Engineer: The target is a RidA family protein, with this sequence: MTDAIISSRAPAPVGPYPHARRAGQLLFLSGIGPRQAGSSEIPGVELDERGEVVSYDFALQCHAVFRNIKAVLAEAGTSWNRIVDVTVFLTDMKKDFATFNRIYAEYFTEHQPCRTTVEVNRLPTPIAIELKVIATIE

The starting antibody Fv, numbered sequentially along each chain, is: VH: QVQLQESGAGLVKPSETLSLTCGVAGGKIRIDIWSWIRQPPGKGLEWIGEILYPELTEYNPSLKSRVTISVDTSKSQFSLKLSSVTAADTAVYYCARVDGTSKYGFAFDYWGQGTLVTVSS VL: DIQMTQSPSILSASVGDRVTITCRASQSVRHLLAWYQQKPGKAPTLVIYDATKLFSGVPSRFSGTESGTEFTLTISSLQPDDFATYYCQQYRSYPLTFGQGTKLEIK

Computed backbone of the complex, before any changes:
């Protein structure tokens, strides 16, 4: 198994980095956003003519991020219950944190990794959420 | 334990829409990945598509223009609609699950019993 | 699309035999491959996932191997319950695809 992981079921990287990298018993995922595999489209967003966000469906984007994380974990030969640390980047904490927590709790019922949540001014694409994840592998 | 059961009309006329529902017991309808797979009589298996709640779908490109998969969490069901059917769509239709925590990779660990749908005048 | 080619199409064997079924992928699927057993009139059931891992409750006489794009399912001592059709399936890339099947028949 190579140290760099690229999943064909997650959106292709836009630069010279993999979806994840193995280091010993740890797997470091790159920042995972909600874009769909094989597409530039972002679920649940409406953009204006300048590409700025008019409206977005936060819940849909949140589920899409988790779907992409599942794909990367499977490619690496590990699983959801092996996640040990999650960093959450939100663009609007006040609006979206309660919804994020509700959805997150559904995905982490049996195993609960460490978590940090922060608000950022902007993410590289017009998305409302991105996750940075560390997991174990064997 | 997860149980899946297909239901719907077993006979569909050509050019009409095939419509099936899969009832789910014991699964995590909002977390697991739900799929439809079909098997023409005496032939192999063909993946139709999948859905992750609420509407994150992937479809076989060979069927994409005619297929819609949806999920209804209040009824613990997901469904298949296949439009403009022909005799080539006659098959046993299975619903199946992928464990949302990737316990068994993306393999289908639970299947419904299957339901035969015949496309005939 | 990744094509999965199984061989043989039909395998005749006796109870107690060691049998091996082969599945070849048209391009790399890494370890992302499953084997299913299907008996007449029944749904498939999972046997092997991630190329080599035994699904819960499956007898230890079943095993899987991976070498490049070639995968095998082996039954070390065939039992009456094992006569069925076997399918491999890759889940690395969309669309998900199955092999055409191998029918394991009593000799």
């Amino acid at each position: 198994m190579t140290d760099a992981i690229i999943s064909s079921r997650a959106p292709a990287p836009v630069g010279p980095y993999p979806h994840a990298r193995r280091a010993g018993q740890l797997l470091f995922l790159s920042g995972i956003g909600p874009r769909q595999a094989g597409s530039s489209e972002i679920p649940g967003v409406e953009l204006d003519e300048r590409g700025e966000v008019v409206s977005y469906d936060f819940a849909l984007q949140c589920h899409a991020v988790f779907r992409n994380i599942k794909a990367v974990l499977a490619e690496a030969g590990t699983s959801w219950n092996r996640i040990v640390d999650v960093t959450v980047f939100l663009t609007d904490m006040k609006k979206d944190f309660a919804t994020f927590n509700r959805i997150y709790a559904e995905y982490f019922t049996e195993h609960q990794p460490c978590r940090t949540t922060v608000e950022v001014n902007r993410l590289p694409t017009p998305i409302a959420i991105e996750l940075k994840v560390i997991a174990t592998i064997e | 334990q997860v149980q899946l059961q297909e239901s719907g009309a077993g006979l569909v006329k050509p050019s009409e829409t095939l419509s099936l529902t899969c009832g789910v017991a014991g699964g995590k309808i909002r977390i697991d990945i739900w799929s439809w797979i079909r098997q023409p009589p005496g032939k192999g298996l063909e993946w139709i598509g999948e859905i992750l709640y609420p509407e994150l779908t992937e479809y076989n490109p060979s069927l994409k223009s005619r297929v819609t998969i949806s999920v209804d969490t209040s009824k613990s069901q997901f469904s298949l609609k296949l439009s403009s059917v022909t005799a080539a769509d006659t098959a046993v239709y299975y619903c199946a699950r992928v464990d949302g925590t990737s316990k068994y990779g993306f393999a289908f660990d639970y299947w419904g019993q299957g339901t035969l749908v015949t496309v005939s005048s | 699309d990744i094509q999965m080619t199984q061989s043989p199409s039909i395998l005749s064997a006796s109870v107690g035999d060691r049998v091996t079924i082969t599945c070849r992928a048209s391009q790399s699927v890494r370890h992302l491959l499953a084997w299913y057993q299907q008996k007449p009139g029944k749904a498939p059931t999972l046997v092997i996932y991630d190329a080599t891992k035994l699904f819960s409750g499956v007898p230890s006489r079943f095993s899987g191997t991976e070498s490049g794009t070639e995968f095998t399912l082996t039954i070390s001592s065939l039992q009456p319950d094992d006569f069925a059709t076997y399918y491999c399936q890759q889940y690395r890339s969309y669309p998900l695809t199955f092999g055409q099947g191998t029918k394991l028949e009593i000799k």

Analyst: All structures and binding outcomes here are computed predictions, with no measurements behind them.

Engineer: What is your best estimate: does VH S102R with VL L32P strengthen, weaken or preserve binding?

Analyst: It weakens it greatly, by this estimate. In the starting design, our template, VH S102 rests against target S79, and VL L32 against target A74 and E75. Neither new residue can be placed reliably, so contacts cannot explain the loss or divide the blame. Neither is kept.

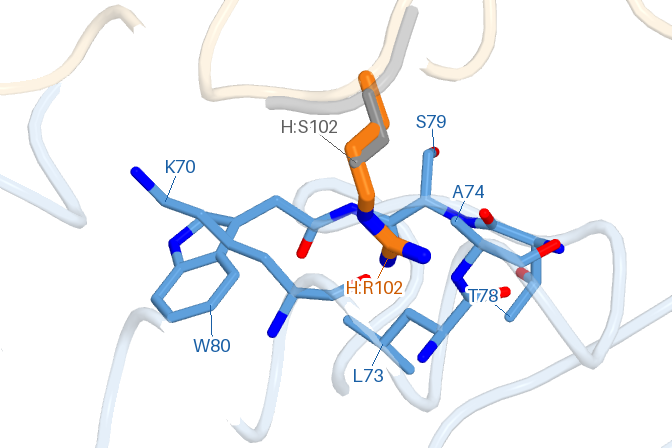
VH S102R is overlaid on the earlier pose near target S79 and W80, with the old side chain gray, the new one orange and target residues blue. Each close-up shows one of several predicted models, with close polar atoms joined by dashes; the description keeps to bonds found in a majority of the models.

Engineer: True or false: VH R30N makes the antibody a weaker binder.

Analyst: True, it is predicted to be weaker. The arginine forms a salt bridge with target E106, despite lying near the positive target R102. Asparagine only grazes target H63, E106 and Y107, and the VH T57 backbone loses its hydrogen bond to target Q36. The bridge seems worth the nearby repulsion, and arginine stays.

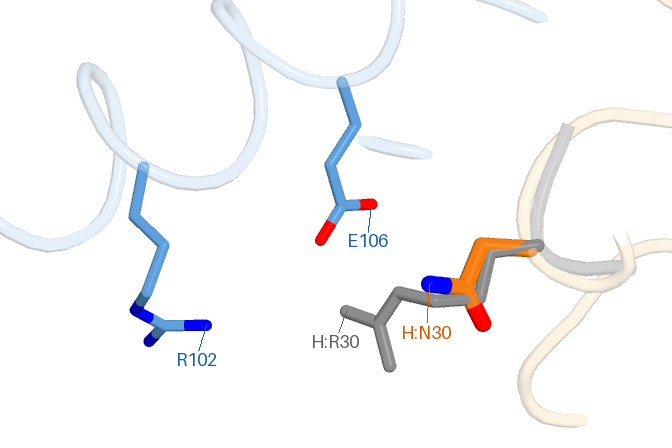
VH R30N is shown with target R102 and E106.

Engineer: Does VH I31Y with VL R30V leave binding better or worse than the template's?

Analyst: Far worse, as modelled. VH I31 lies against target E106 and Y107, with a backbone hydrogen bond to target K70. VL R30 holds target E75 through packing, a salt bridge and a hydrogen bond to its backbone. Valine cannot supply those polar bonds, but without a dependable pose the cause stays uncertain. Both are dropped.

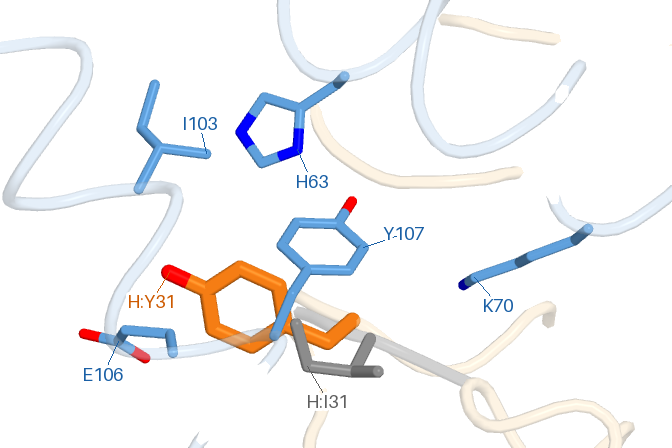
VH I31Y appears among target K70, E106 and Y107.

Engineer: Would you estimate that VH E58Y strengthens, weakens or preserves binding?

Analyst: Strengthens, by this estimate. This CDR-H2 glutamate has a hydrogen bond to target Q36 and a salt bridge to target R67. Tyrosine instead lies against target Q36 and A37 and hydrogen-bonds to the latter's backbone. Covering that loop with a ring may outweigh the bridge, since VH E50 already pairs with target R67. VH R30 also no longer sits close to target R102. This design becomes the template.

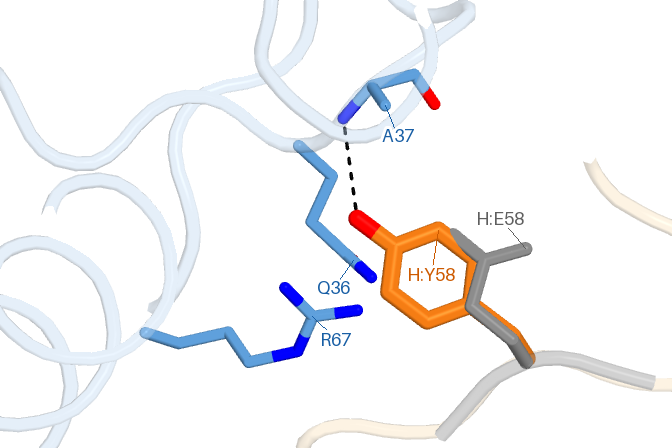
VH E58Y is drawn with target Q36, A37 and R67.

Engineer: True or false: VH Y58I with VL H31R weakens binding.

Analyst: True, in the prediction. Isoleucine contacts target R67 and gives up tyrosine's hold on target Q36 and A37. VL R31 keeps histidine's bond to the target A74 backbone and adds one to that of E75, but leaves target G77. Elsewhere, VH R30 loses its salt bridge, VH T57 and VL R30 lose hydrogen bonds, and VH E55 nears the like-charged target D57. The cost may be widely spread, and the template stands.

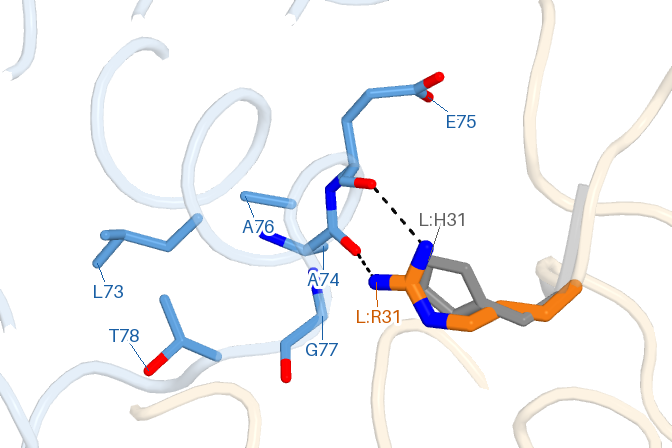
VL H31R is shown beside target A74, E75 and G77.

Engineer: Tell me whether VH E50D leaves binding better or worse.

Analyst: Neither; predicted binding looks about equal. Glutamate bridges to target R9 and R67, while the shorter aspartate reaches only R67. The R9 bridge therefore seems dispensable while an acid remains here. The template keeps glutamate.

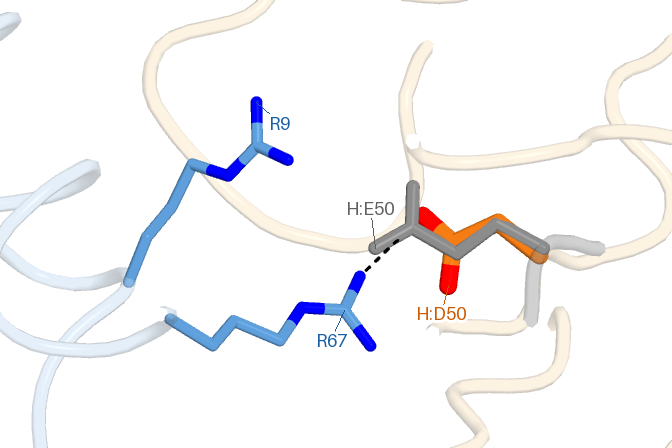
VH E50D appears with target R9 and R67.

Engineer: What do you expect from VH E55I with VH Y58E: stronger, weaker or preserved binding?

Analyst: Much weaker, by this estimate. Isoleucine contacts target L60 just as glutamate does. The restored VH E58 only skims target Q36, A37 and R67, without tyrosine's packing or hydrogen bond, although VH L56 gains contact with target R67. Undoing the earlier gain probably contributes, but VH E55I may too. Neither is carried forward.

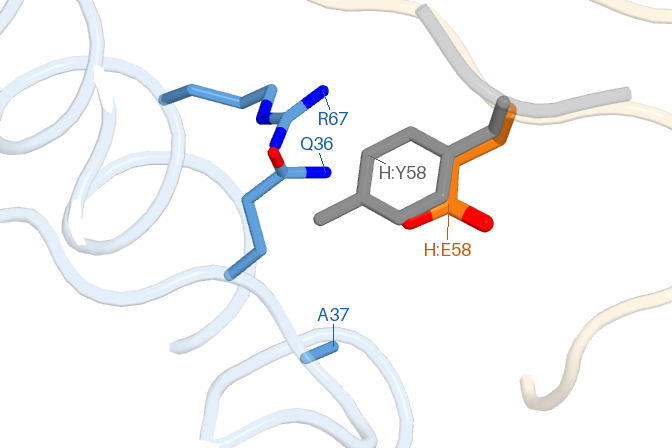
VH Y58E is drawn near target Q36, A37 and R67.

Engineer: True or false: VL R30N with VL L32Y makes a weaker binder.

Analyst: True, and the predicted loss is large. Tyrosine retains leucine's packing against target A74 and E75, adding hydrogen bonds to both backbones and the glutamate side chain. Asparagine, however, hardly reaches target E75 and forfeits arginine's salt bridge and hydrogen bond. Neutral bonds may not make up for that charge pair, or the ring may fit poorly. Both are discarded.

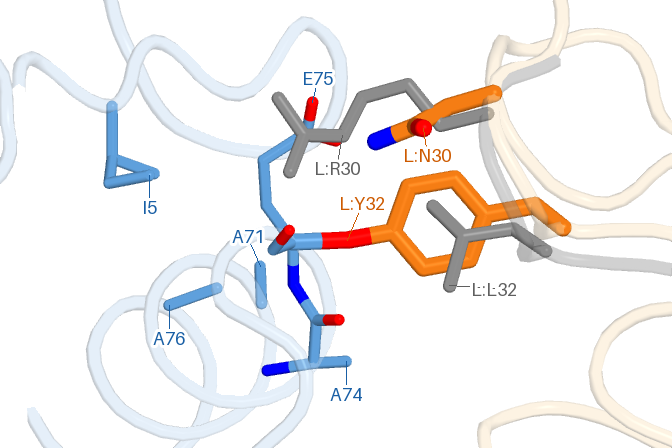
VL L32Y and VL R30N are shown with target A74 and E75.

Engineer: Is binding better or worse with VH E55W?

Analyst: Far worse, as computed. Both side chains lie against target L60, so the contacts do not explain it. Perhaps a bulky ring suits this part of CDR-H2 less than a flexible, charged side chain. Glutamate stays.

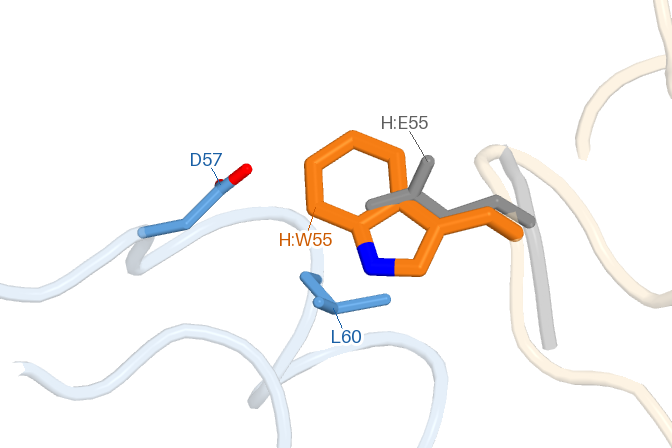
VH E55W appears beside target D57 and L60.

Engineer: Could you estimate whether VH L56Y with VL H31I strengthens, weakens or preserves binding?

Analyst: It weakens it sharply, by this estimate. Leucine nestles among target P43, L60, H63 and A64, whereas tyrosine meets only A64 and R67. VL I31 loses histidine's bond to the target A74 backbone and just brushes target G77. VH R30 also loses its salt bridge, though VL R92 gains packing against target E75. Either replacement could be responsible, and neither is kept.

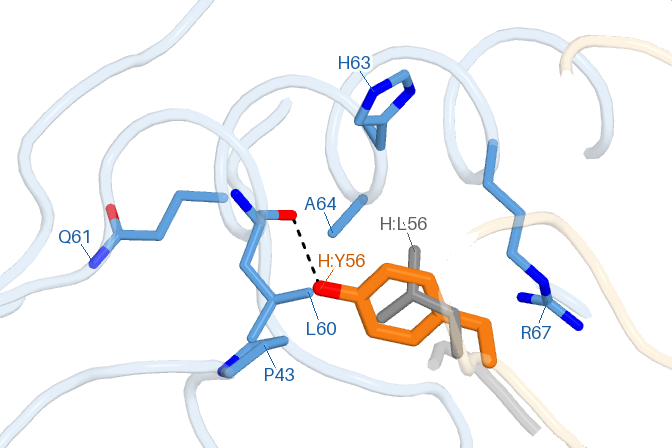
VH L56Y is drawn among target P43, L60, H63, A64 and R67.

Engineer: True or false: VH K28R weakens binding.

Analyst: False; predicted binding barely shifts. Lysine's hydrogen bond to target T109 gives way to a glancing contact with target E106, suggesting that bond contributes little. The template is unchanged.

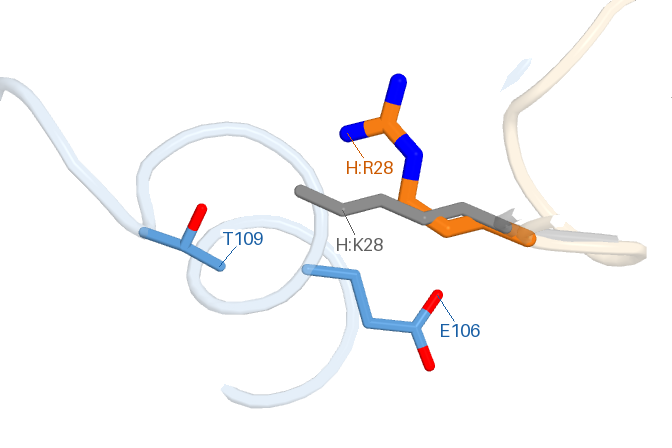
VH K28R is shown with target E106 and T109.

Engineer: Does VL L32I bind better or worse than the template?

Analyst: Neither; the two are modelled as about equal. Isoleucine stays against target E75 but loses leucine's contact with target A74. A similarly sized hydrophobic residue apparently suffices, though the template retains leucine.

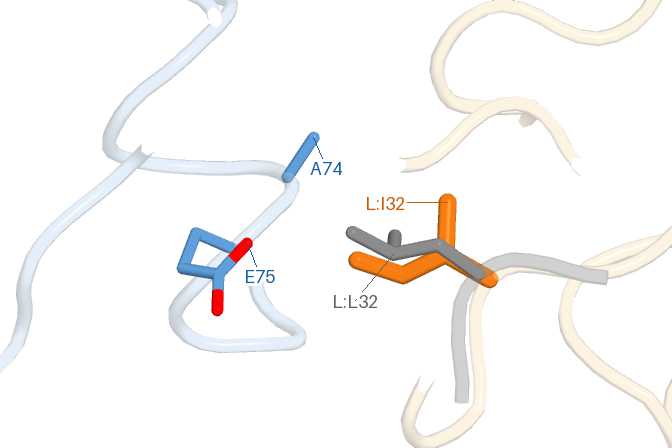
VL L32I appears next to target A74 and E75.

Engineer: On the current template, does VH R30N strengthen, weaken or preserve binding?

Analyst: Weakens, by this estimate. Arginine's packing and salt bridge with target E106 become faint contacts with target H63, E106 and Y107, while VL R92 gains packing against target E75. This time VH T57 keeps its hydrogen bond, which points more firmly to the lost bridge as the cause. Arginine stays.

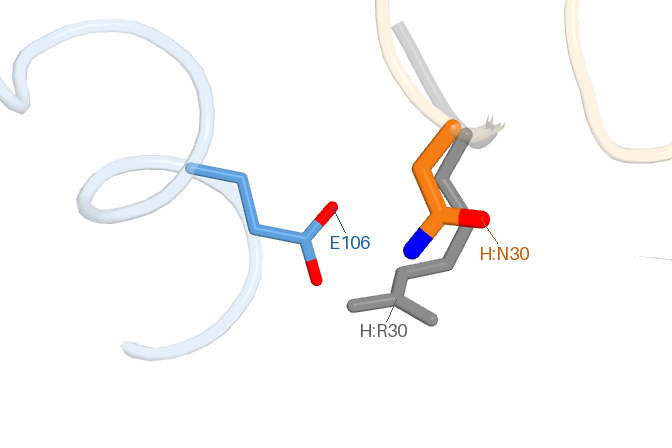
VH R30N is drawn with target E106.

Engineer: True or false: VH D99L with VH G105Y makes a weaker binder.

Analyst: True, it is expected to be weaker. Both original CDR-H3 residues hydrogen-bond to target K70 through their backbones. Those bonds vanish, with leucine leaning on target K70 and tyrosine on target A74. VH T101 also leaves target W80, while VL R92 gains packing against target E75. Side chains influence backbone shape, so the pair may distort the loop. Both are dropped.

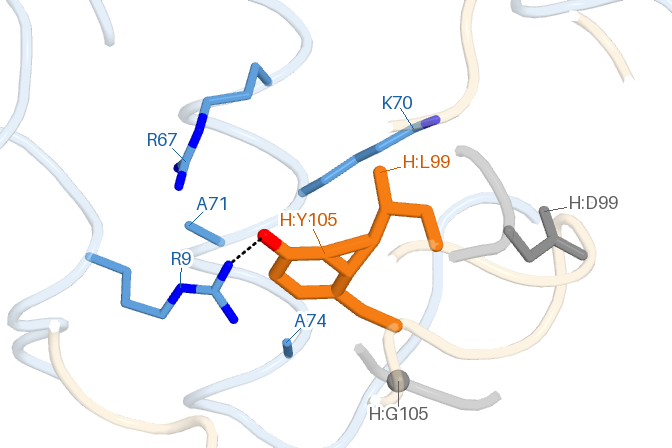
VH G105Y and VH D99L are shown near target K70, A71 and A74.

Engineer: Tell me whether VH I33W with VH L56Y leaves binding better or worse.

Analyst: Far worse, in the prediction. Tryptophan keeps isoleucine's contact with target K70 and adds target R67. Tyrosine touches target Q36, P43 and A64 but abandons L60 and H63, and VH E55 also loses target L60. Both designs with VH L56Y give up that patch, which suggests leucine fits better, though neither isolates it. The template stands.

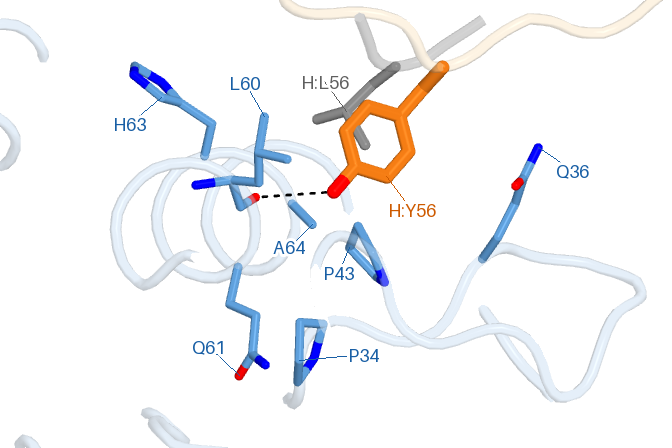
VH L56Y appears among target Q36, P43, L60, H63 and A64.

Engineer: What is your estimate for VH K28R with VH K103D: does it strengthen, weaken or preserve binding?

Analyst: Strengthens, by this estimate. VH K103 in CDR-H3 has no lasting target contact, whereas aspartate sits against target S79 and hydrogen-bonds to it. VH R28 again trades the bond to target T109 for a brush with E106. VL R92 gains packing against target E75, while VH P54 leaves target H63 and VL Y94 loses a bond to target R67. Since VH K28R alone changes little, the short hydrogen-bond acceptor likely drives the gain, though the two could cooperate. Both enter the template.

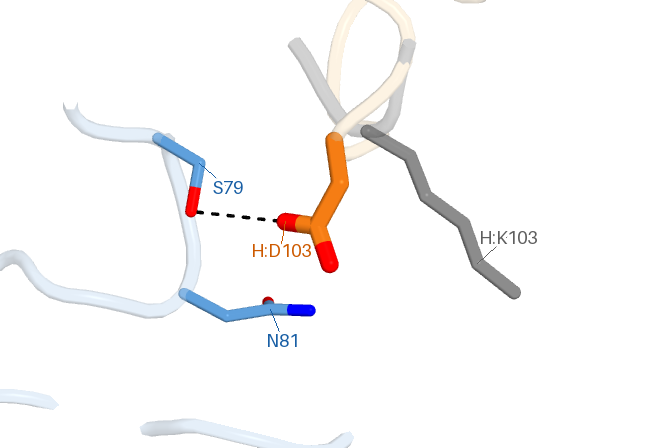
VH K103D is drawn with target S79 and N81.

Engineer: True or false: VL Y91W with VL L96Q weakens binding.

Analyst: False; computed binding hardly moves. In CDR-L3, tryptophan keeps the backbone hydrogen bond to target R9 and adds contact with target A74. Glutamine hydrogen-bonds to target R9, which leucine scarcely reaches. However, VH F106 and VL L32 both lose target A74, so gains and losses may cancel. Neither replacement is adopted.

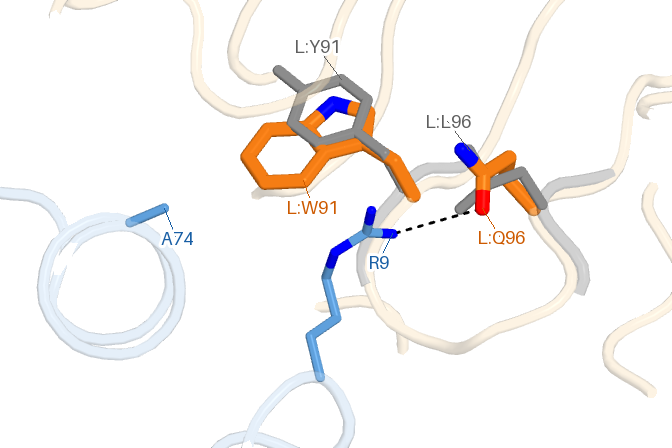
VL Y91W and VL L96Q are shown with target R9 and A74.

Engineer: Which design is best overall?

Analyst: The one carrying VH K28R, VH E58Y and VH K103D. It is predicted to bind far better than the start, with a confidently modelled interface. Its sequence is: VH: QVQLQESGAGLVKPSETLSLTCGVAGGRIRIDIWSWIRQPPGKGLEWIGEILYPELTYYNPSLKSRVTISVDTSKSQFSLKLSSVTAADTAVYYCARVDGTSDYGFAFDYWGQGTLVTVSS VL: DIQMTQSPSILSASVGDRVTITCRASQSVRHLLAWYQQKPGKAPTLVIYDATKLFSGVPSRFSGTESGTEFTLTISSLQPDDFATYYCQQYRSYPLTFGQGTKLEIK

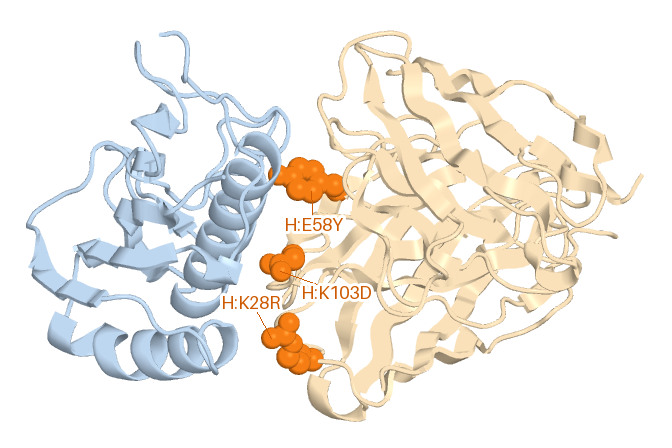
The whole final complex shows the target pale blue, the binder pale orange and side chains that differ from the start as orange spheres.

Engineer: What does this target want from a binder?

Analyst: The predictions favor complementary charges: arginine at VH 30 for target E106, probably arginine at VL 30 for target E75, and either acid at VH 50 for target R67. They favor tyrosine at VH 58 against target Q36 and A37, and apparently aspartate at VH 103 beside target S79.

Medium-sized hydrophobic residues seem to suit the helical surfaces, with leucine at VH 56 against target L60, H63 and A64, and leucine or isoleucine at VL 32. VH F106 covers target K70, A71 and A74, and VL 91 to 94 hydrogen-bond to target S8 and R9, though no design isolates their worth.

The predictions disfavor tryptophan at VH 55 and asparagine at VH 30. Paired replacements also caution, less certainly, against tyrosine at VH 56, proline at VL 32, and disturbing the CDR-H3 backbone around target K70. New contacts look most useful where they leave these anchors in place.